The surface of ribosome maturation factor RimM (from Gemmatimonadota) that this nanobody covers combines exposed strands, a hydrophobic patch and several acidic loops.

Target sequence: MRSARSSVVPVSSRRVTKPVSRPSSRLRPSHCPRARPELAEYIVAGRVRRAHGVRGAWAVESLNDAPDVLFASGAVLFAGDREGNLLPGADGAPQPLHIEDGRPMNREWLVRVTEVTDRDVSDAWRGRYLLADAASLPEADEDEVYVGDLIGMRVEVDGQGLVGHVRDVYDAPQGFILEVETSTGRPLVPWHDEIVRSIDEETRTIVLAPLAGLLD

Starting nanobody: EVQLVESGGGLVQPGGSLRLSCAASGFTFSFSWMSWVRQAPGKGLEWIGRINYGGNTDYNPSLKSLVTISRDNSKNTLYLQMNSLRAEDTATYYCAKAKNYEGGYRITLGGDYWGQGTTVTVSS

Here is the predicted structure of the unmutated complex.
């Protein structure tokens, strides 16, 4: 199990004490329309790799774990630039892309949107990202968290307070790693229950155990 | 889904050189950002550097003169070239895939952390 032996990050039995509790589009049906500006987030859902066919379709790399939902007919995605930033439309608002058809194709997805109807236009999208409203993501189980929710979270060390913010998450064959940006560097923090004491989505804060050497 | 297998570690004399490999599968490697990370015995994780899908690299300043990260997209393989090795470079080396553009993936806390990596021993 854990062991380590020489301070190699151990496997632990501790679990995230709170589930990721992100409101989805299925929450609060009697609610006023949700005001998105203070809580609205867009998550990368895919990247256009090339035009497909002559009627404006794309071959899309899926960058999410629910493409059956996010690329389904009737879903709405939003235009992103080639660096993953949201692209506004002419009125400054996000530019919607309405999915007409989305289906698996080899290791990619064939996707067509109503806003793109010919190959010359679809070919100009090569390399651009497609973003999803975070509220459209399936609800995470109580022991899951979306990578997009982790990015930018405050990082505190128990007994020391705020030390930095999550800059990236790495997938390694041994497990996931947070890259934390602090005032002195970008230490790496194992995504492991002996190290992560709590995650609070309301305050967007991760609290780490005060382990020697963790952040140096 | 994502599978990364490091290789090429071993015993090397001080001043020697070594090239590590990381075979990737389960994702489109040619579009990925990749990193190398190491852990010396008794120490925390140390970031070595990163390479984007276009081949641009960013290195830990303390290691920049000693390492070179490269990739061969036709072979789905990431490389770490290390030169002028010293005893303090003894560590287990791991490759990793950055997920900053994959915000729509869910991850779980815990589980097996740090499988095997590839171990480099510099005997001095």

Every structure and binding effect described here is computed, and none is measured. Numbering is sequential along each chain and follows no antibody scheme.

At the start, the binder's long CDR3 runs along target V169 to D171 and reaches target D65, V147 and W191, while its framework covers target I177, L188 and P190. Each variant edits the working design, the best nanobody so far, and is compared with it.

## Positions 102 and 105

What happens when CDR3 receives E102F and Y105R?

Prediction: The variant is a far poorer predicted binder. Binder Y105 originally lies against target L63, N64 and D65, while E102 only grazes the target. The variant cannot be placed reliably, so contacts do not reveal which edit is responsible.

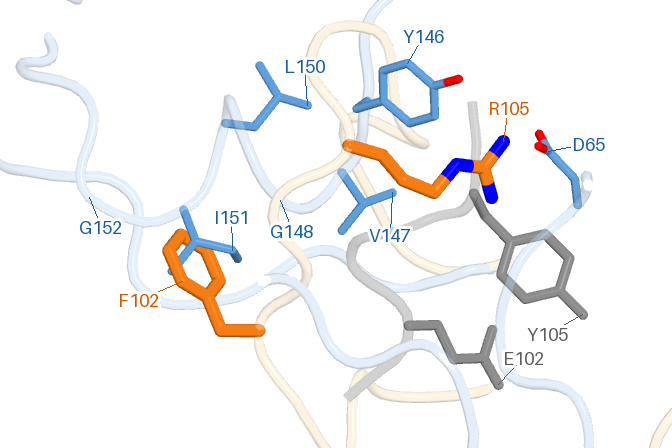
E102F and Y105R are overlaid on the earlier pose near target D65, Y146 and V147, with old side chains gray, new ones orange and target residues blue. Only one of the repeated predictions is pictured each time, with dashes for its possible hydrogen bonds; a bond that most other predictions lack is treated as absent in the text.

## Positions 96 and 112

How do A96Y and D112F, at opposite ends of CDR3, fare?

Prediction: Predicted affinity decreases. Binder A96 sits against target Y170 and A172, and D112 just brushes target Q174. No dependable pose emerges, though a tyrosine may be too large for the alanine's space.

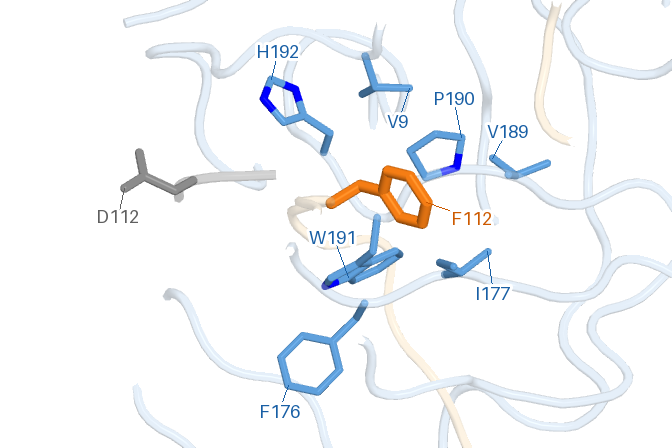
D112F is overlaid on the earlier pose, with target F176, P190, W191 and H192.

## Positions 107 and 108

What follows from I107F and T108N in CDR3?

Prediction: The pair is predicted to be strongly deleterious. Binder I107 nestles among target V147, L150, F176 and W191, and the T108 backbone hydrogen-bonds to that tryptophan. A rigid ring may fit this hydrophobic patch badly, but the variant's placement is too uncertain to tell.

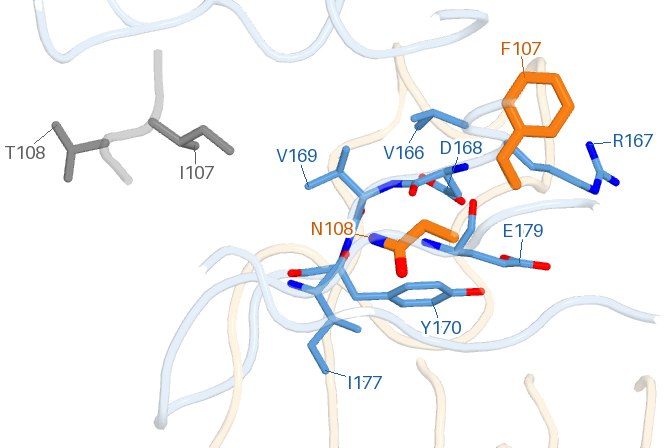
I107F and T108N are overlaid on the earlier pose, with target V169, Y170 and I177.

## Positions 98 and 101

Do the CDR3 edits A98I and Y101R help or hurt?

Prediction: Predicted affinity increases greatly, and both edits enter the working design. Binder I98 keeps alanine's contact with target Y170 and also reaches D168. Like the tyrosine before it, binder R101 touches target Y129 and hydrogen-bonds to the E83 backbone, but it now leans on target V44 in place of E83.

Binder V37 and W47 also close around target Y170. Fuller burial of that ring, or a positive charge near acidic E83, could explain the gain, although neither edit is tested alone.

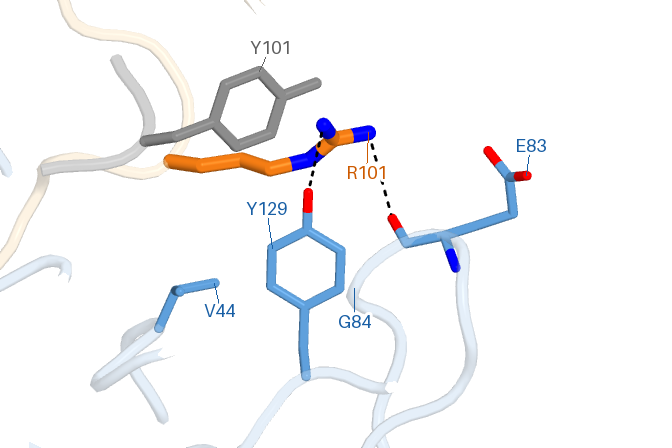
Y101R is shown with target V44, E83, G84 and Y129.

## Positions 104 and 106

What do G104L and R106Y do in the middle of CDR3?

Prediction: This variant is far inferior by the score. Binder G104 makes a backbone hydrogen bond with target D65, and R106 forms salt bridges with target D65 and E144. There is no trustworthy new pose, but neutral tyrosine cannot preserve those charge pairs, which is a plausible cost.

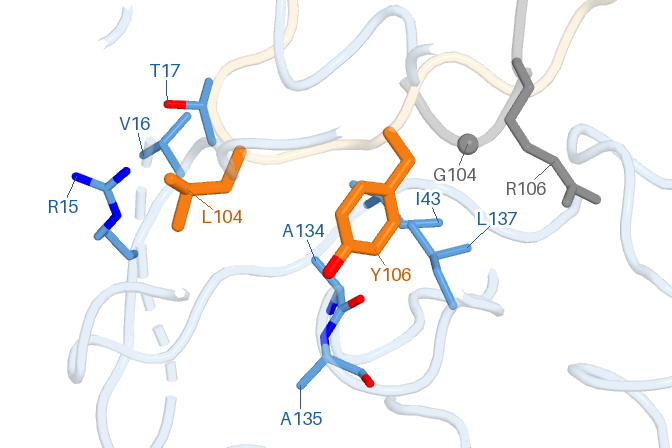
G104L and R106Y are overlaid on the earlier pose, with target I43, A134 and L137.

## Positions 50 and 97

Where does R50Q in CDR2, together with K97R in CDR3, lead?

Prediction: It leads to a much poorer predicted binder. Binder R50 pairs with target D168 and E179, despite the nearby positive R167 and R186. Glutamine gives up both the attraction and the repulsion, and hardly reaches target Y170. Binder R97 keeps its backbone bond to target D171 and adds a salt bridge there, but binder K99 loses its own. The net loss of charge pairs may matter.

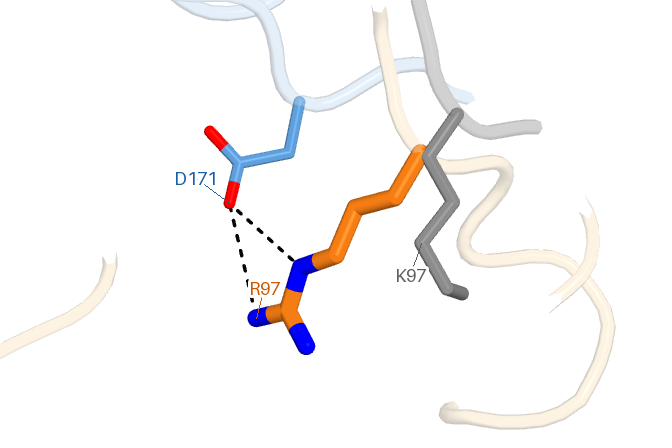
K97R is shown with target D171.

## Positions 35 and 104

What if CDR1 takes S35T and CDR3 takes G104Y?

Prediction: The combination is predicted to be deleterious. Binder T35 touches target Y170 as serine does. Binder Y104 gains contacts with target I43, L137, Y146, G148 and D149, but its backbone bond moves from target D65 to L63. Since both variants replacing G104 fall behind, the loop may depend on glycine's backbone freedom.

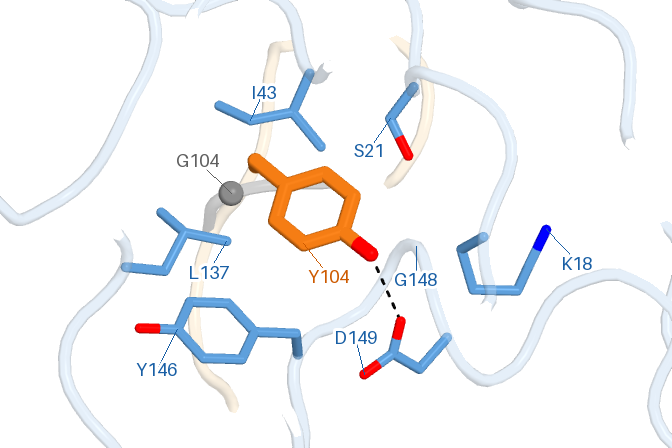
G104Y is shown with target I43, L137, Y146, G148 and D149.

## Positions 103 and 105

How does the design respond to G103Y and Y105K in CDR3?

Prediction: The variant is superior by the score and becomes the working design. Binder Y103 retains glycine's backbone bond with target G148 and lays its ring against target I43, G148 and I151. Binder K105 still lies along target L63 to D65, trading tyrosine's hydrogen bonds to the S62 and N64 backbones for a salt bridge with D65. Added hydrophobic burial and matched charges may both contribute.

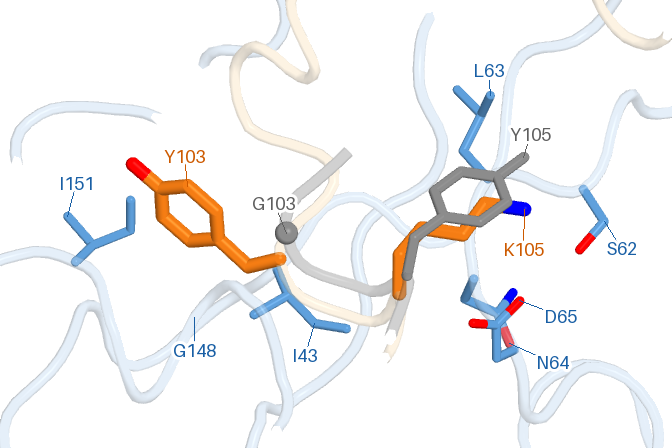
G103Y and Y105K are shown with target I43, L63, D65, G148 and I151.

## Positions 103 and 111

What is the effect of Y103F and G111L, both in CDR3?

Prediction: Predicted affinity decreases sharply. Binder F103 preserves the tyrosine's contacts. Binder G111 only skims target H192 and D193, whereas L111 meets target K18. Elsewhere, binder K99 and K105 lose their salt bridges. The leucine may distort the loop, but a role for the missing hydroxyl cannot be excluded.

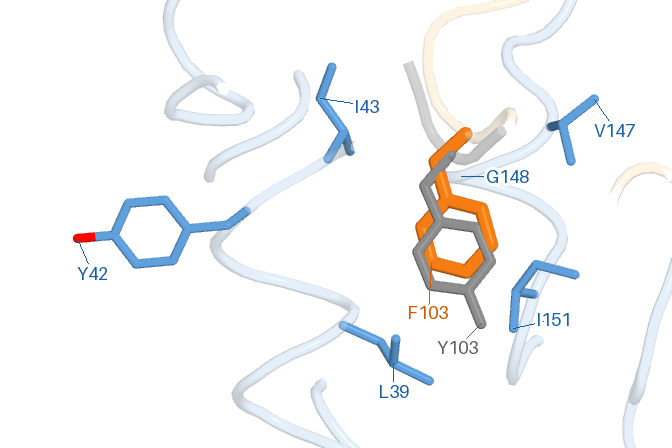
Y103F is shown with target I43, G148 and I151.

## Positions 98 and 109

What comes of the aliphatic swaps I98V and L109I in CDR3?

Prediction: Together they are predicted to be highly deleterious. Binder V98 still touches target Y170. Binder L109 rests on target W191, H192, D193 and V196, but I109 moves to target D143, E144, V145 and I199, and the nanobody sits differently. Branching closer to the backbone may favor another loop shape.

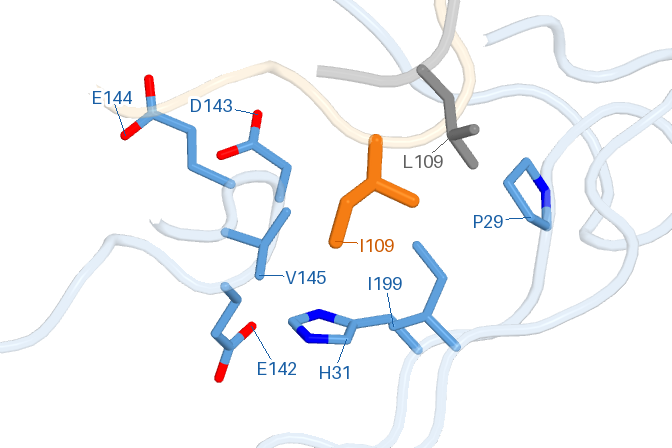
L109I is shown with target D143, E144, V145 and I199.

## Positions 102 and 103

How do the neighboring CDR3 edits E102H and Y103I perform?

Prediction: By the score, the result is far inferior. In the working design, binder E102 touches target L63, and Y103 covers target I43, G148 and I151. Isoleucine may be a poor substitute for that flat ring, but without a reliable pose this remains conjecture.

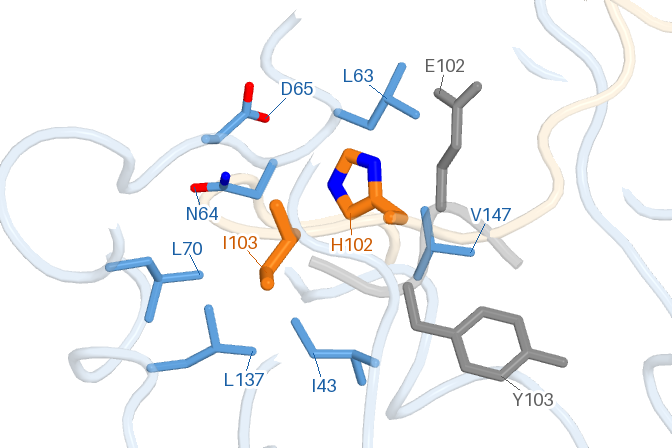
E102H and Y103I are overlaid on the earlier pose, with target I43, L63 and V147.

## Positions 28 and 107

What changes with T28N in CDR1 and I107M in CDR3?

Prediction: The nanobody becomes a far poorer predicted binder. Binder T28 touches target R49 and hydrogen-bonds to E61, whereas N28 merely rests against E61. Binder M107 keeps isoleucine's contacts and adds target V147 and V169. The lost hydrogen bonds, or the cost of ordering a flexible methionine, may outweigh that extra contact.

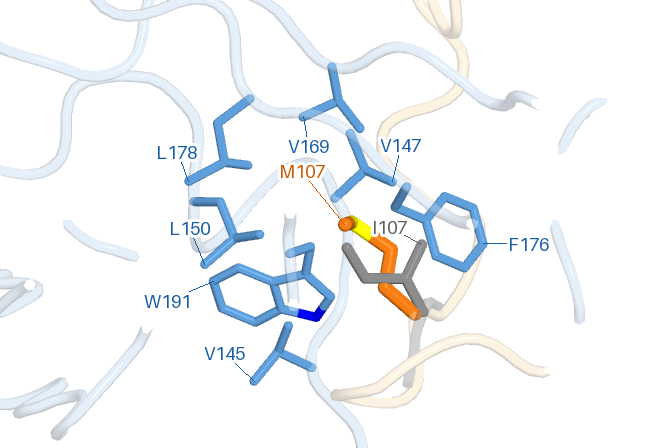
I107M is shown with target V147, L150, V169, F176 and W191.

## Positions 26 and 99

Which way do G26H in CDR1 and K99E in CDR3 move the design?

Prediction: Its predicted affinity decreases. Neither glycine nor histidine at binder position 26 engages the target much. Binder K99 lies across target V147, V169 and F176 and forms a salt bridge with D171. E99 keeps the backbone bond to target V169 but leaves V147 and F176 and puts a negative charge beside D171, so repulsion is a likely contributor.

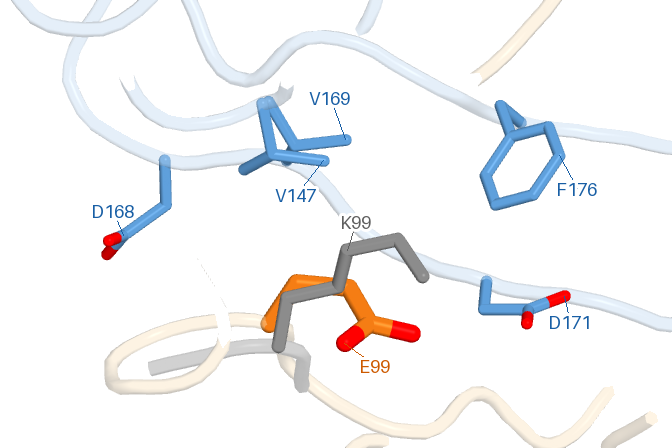
K99E is shown with target V147, V169, D171 and F176.

## Positions 31 and 103

What should we expect from F31Y in CDR1 with Y103D in CDR3?

Prediction: These edits are predicted to be strongly deleterious. Binder F31 rests against target R47, and Y103 against target I43 and I151. The variant's position is unresolved, though burying a charged aspartate against those isoleucines would probably be costly.

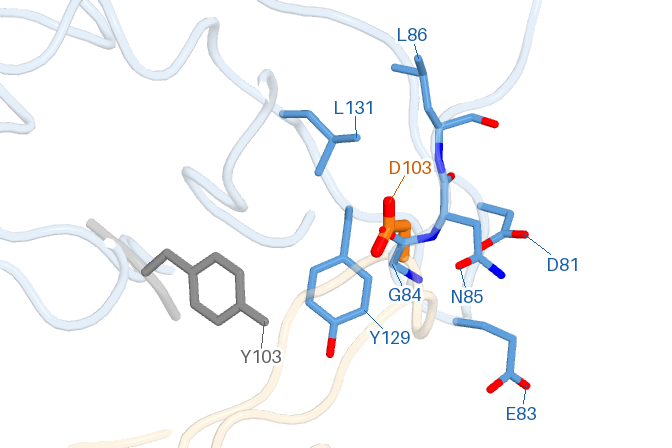
Y103D is overlaid on the earlier pose, with target E83, G84 and Y129.

## Positions 27 and 105

How does a variant with F27S in CDR1 and K105R in CDR3 compare?

Prediction: It is far inferior by the score. Binder S27 hydrogen-bonds to target E61, which F27 scarcely reaches. Binder R105 keeps lysine's contacts and adds a bond to the target S62 backbone. These local gains do not explain the result. The nanobody's repositioning might, as it separates binder V2 from target D171 and binder S35 from target Y170.

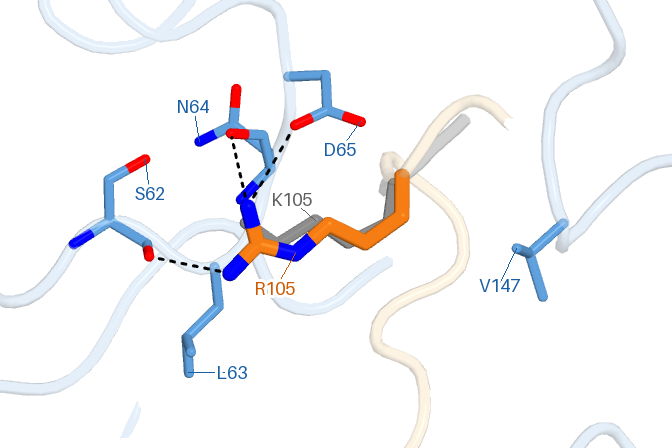
K105R is shown with target S62, L63, N64, D65 and V147.

## What this target wants

The best design carries A98I, Y101R, G103Y and Y105K. It is a far better predicted binder than the start, and its interface is modelled with confidence.

Final sequence: EVQLVESGGGLVQPGGSLRLSCAASGFTFSFSWMSWVRQAPGKGLEWIGRINYGGNTDYNPSLKSLVTISRDNSKNTLYLQMNSLRAEDTATYYCAKIKNREYGKRITLGGDYWGQGTTVTVSS

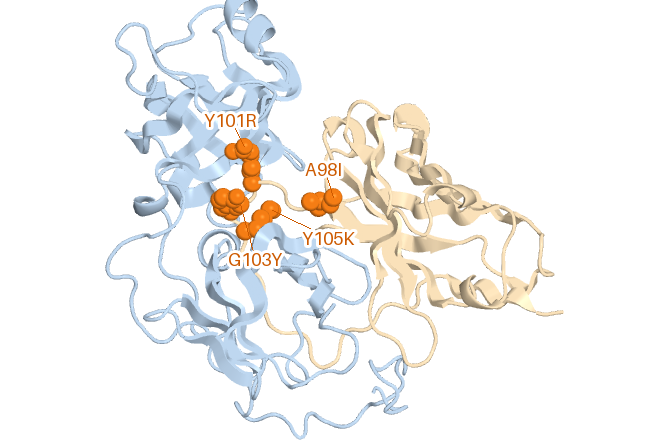
The whole final complex is shown with the target pale blue, the binder pale orange and side chains that differ from the start as orange spheres.

Because all edits come in pairs, preferences at single positions are inferences. Along the target's D168 to D171 strand, the predictions favor a small binder residue at 96, isoleucine at 98 against target Y170, and lysine at 99 beside target D171. Near the acidic loops they favor positive side chains: binder R101 toward target E83 and G84, K105 at target D65, and R106 at target E144.

On the hydrophobic surfaces, they favor binder Y103 over target I43 and I151, with I107 and L109 around target W191. They also favor keeping binder T28, R50, G104 and G111. They argue against acidic residues at binder positions 99 and 103, bulk in place of those two glycines, and assuming that a similar side chain or an added contact is harmless.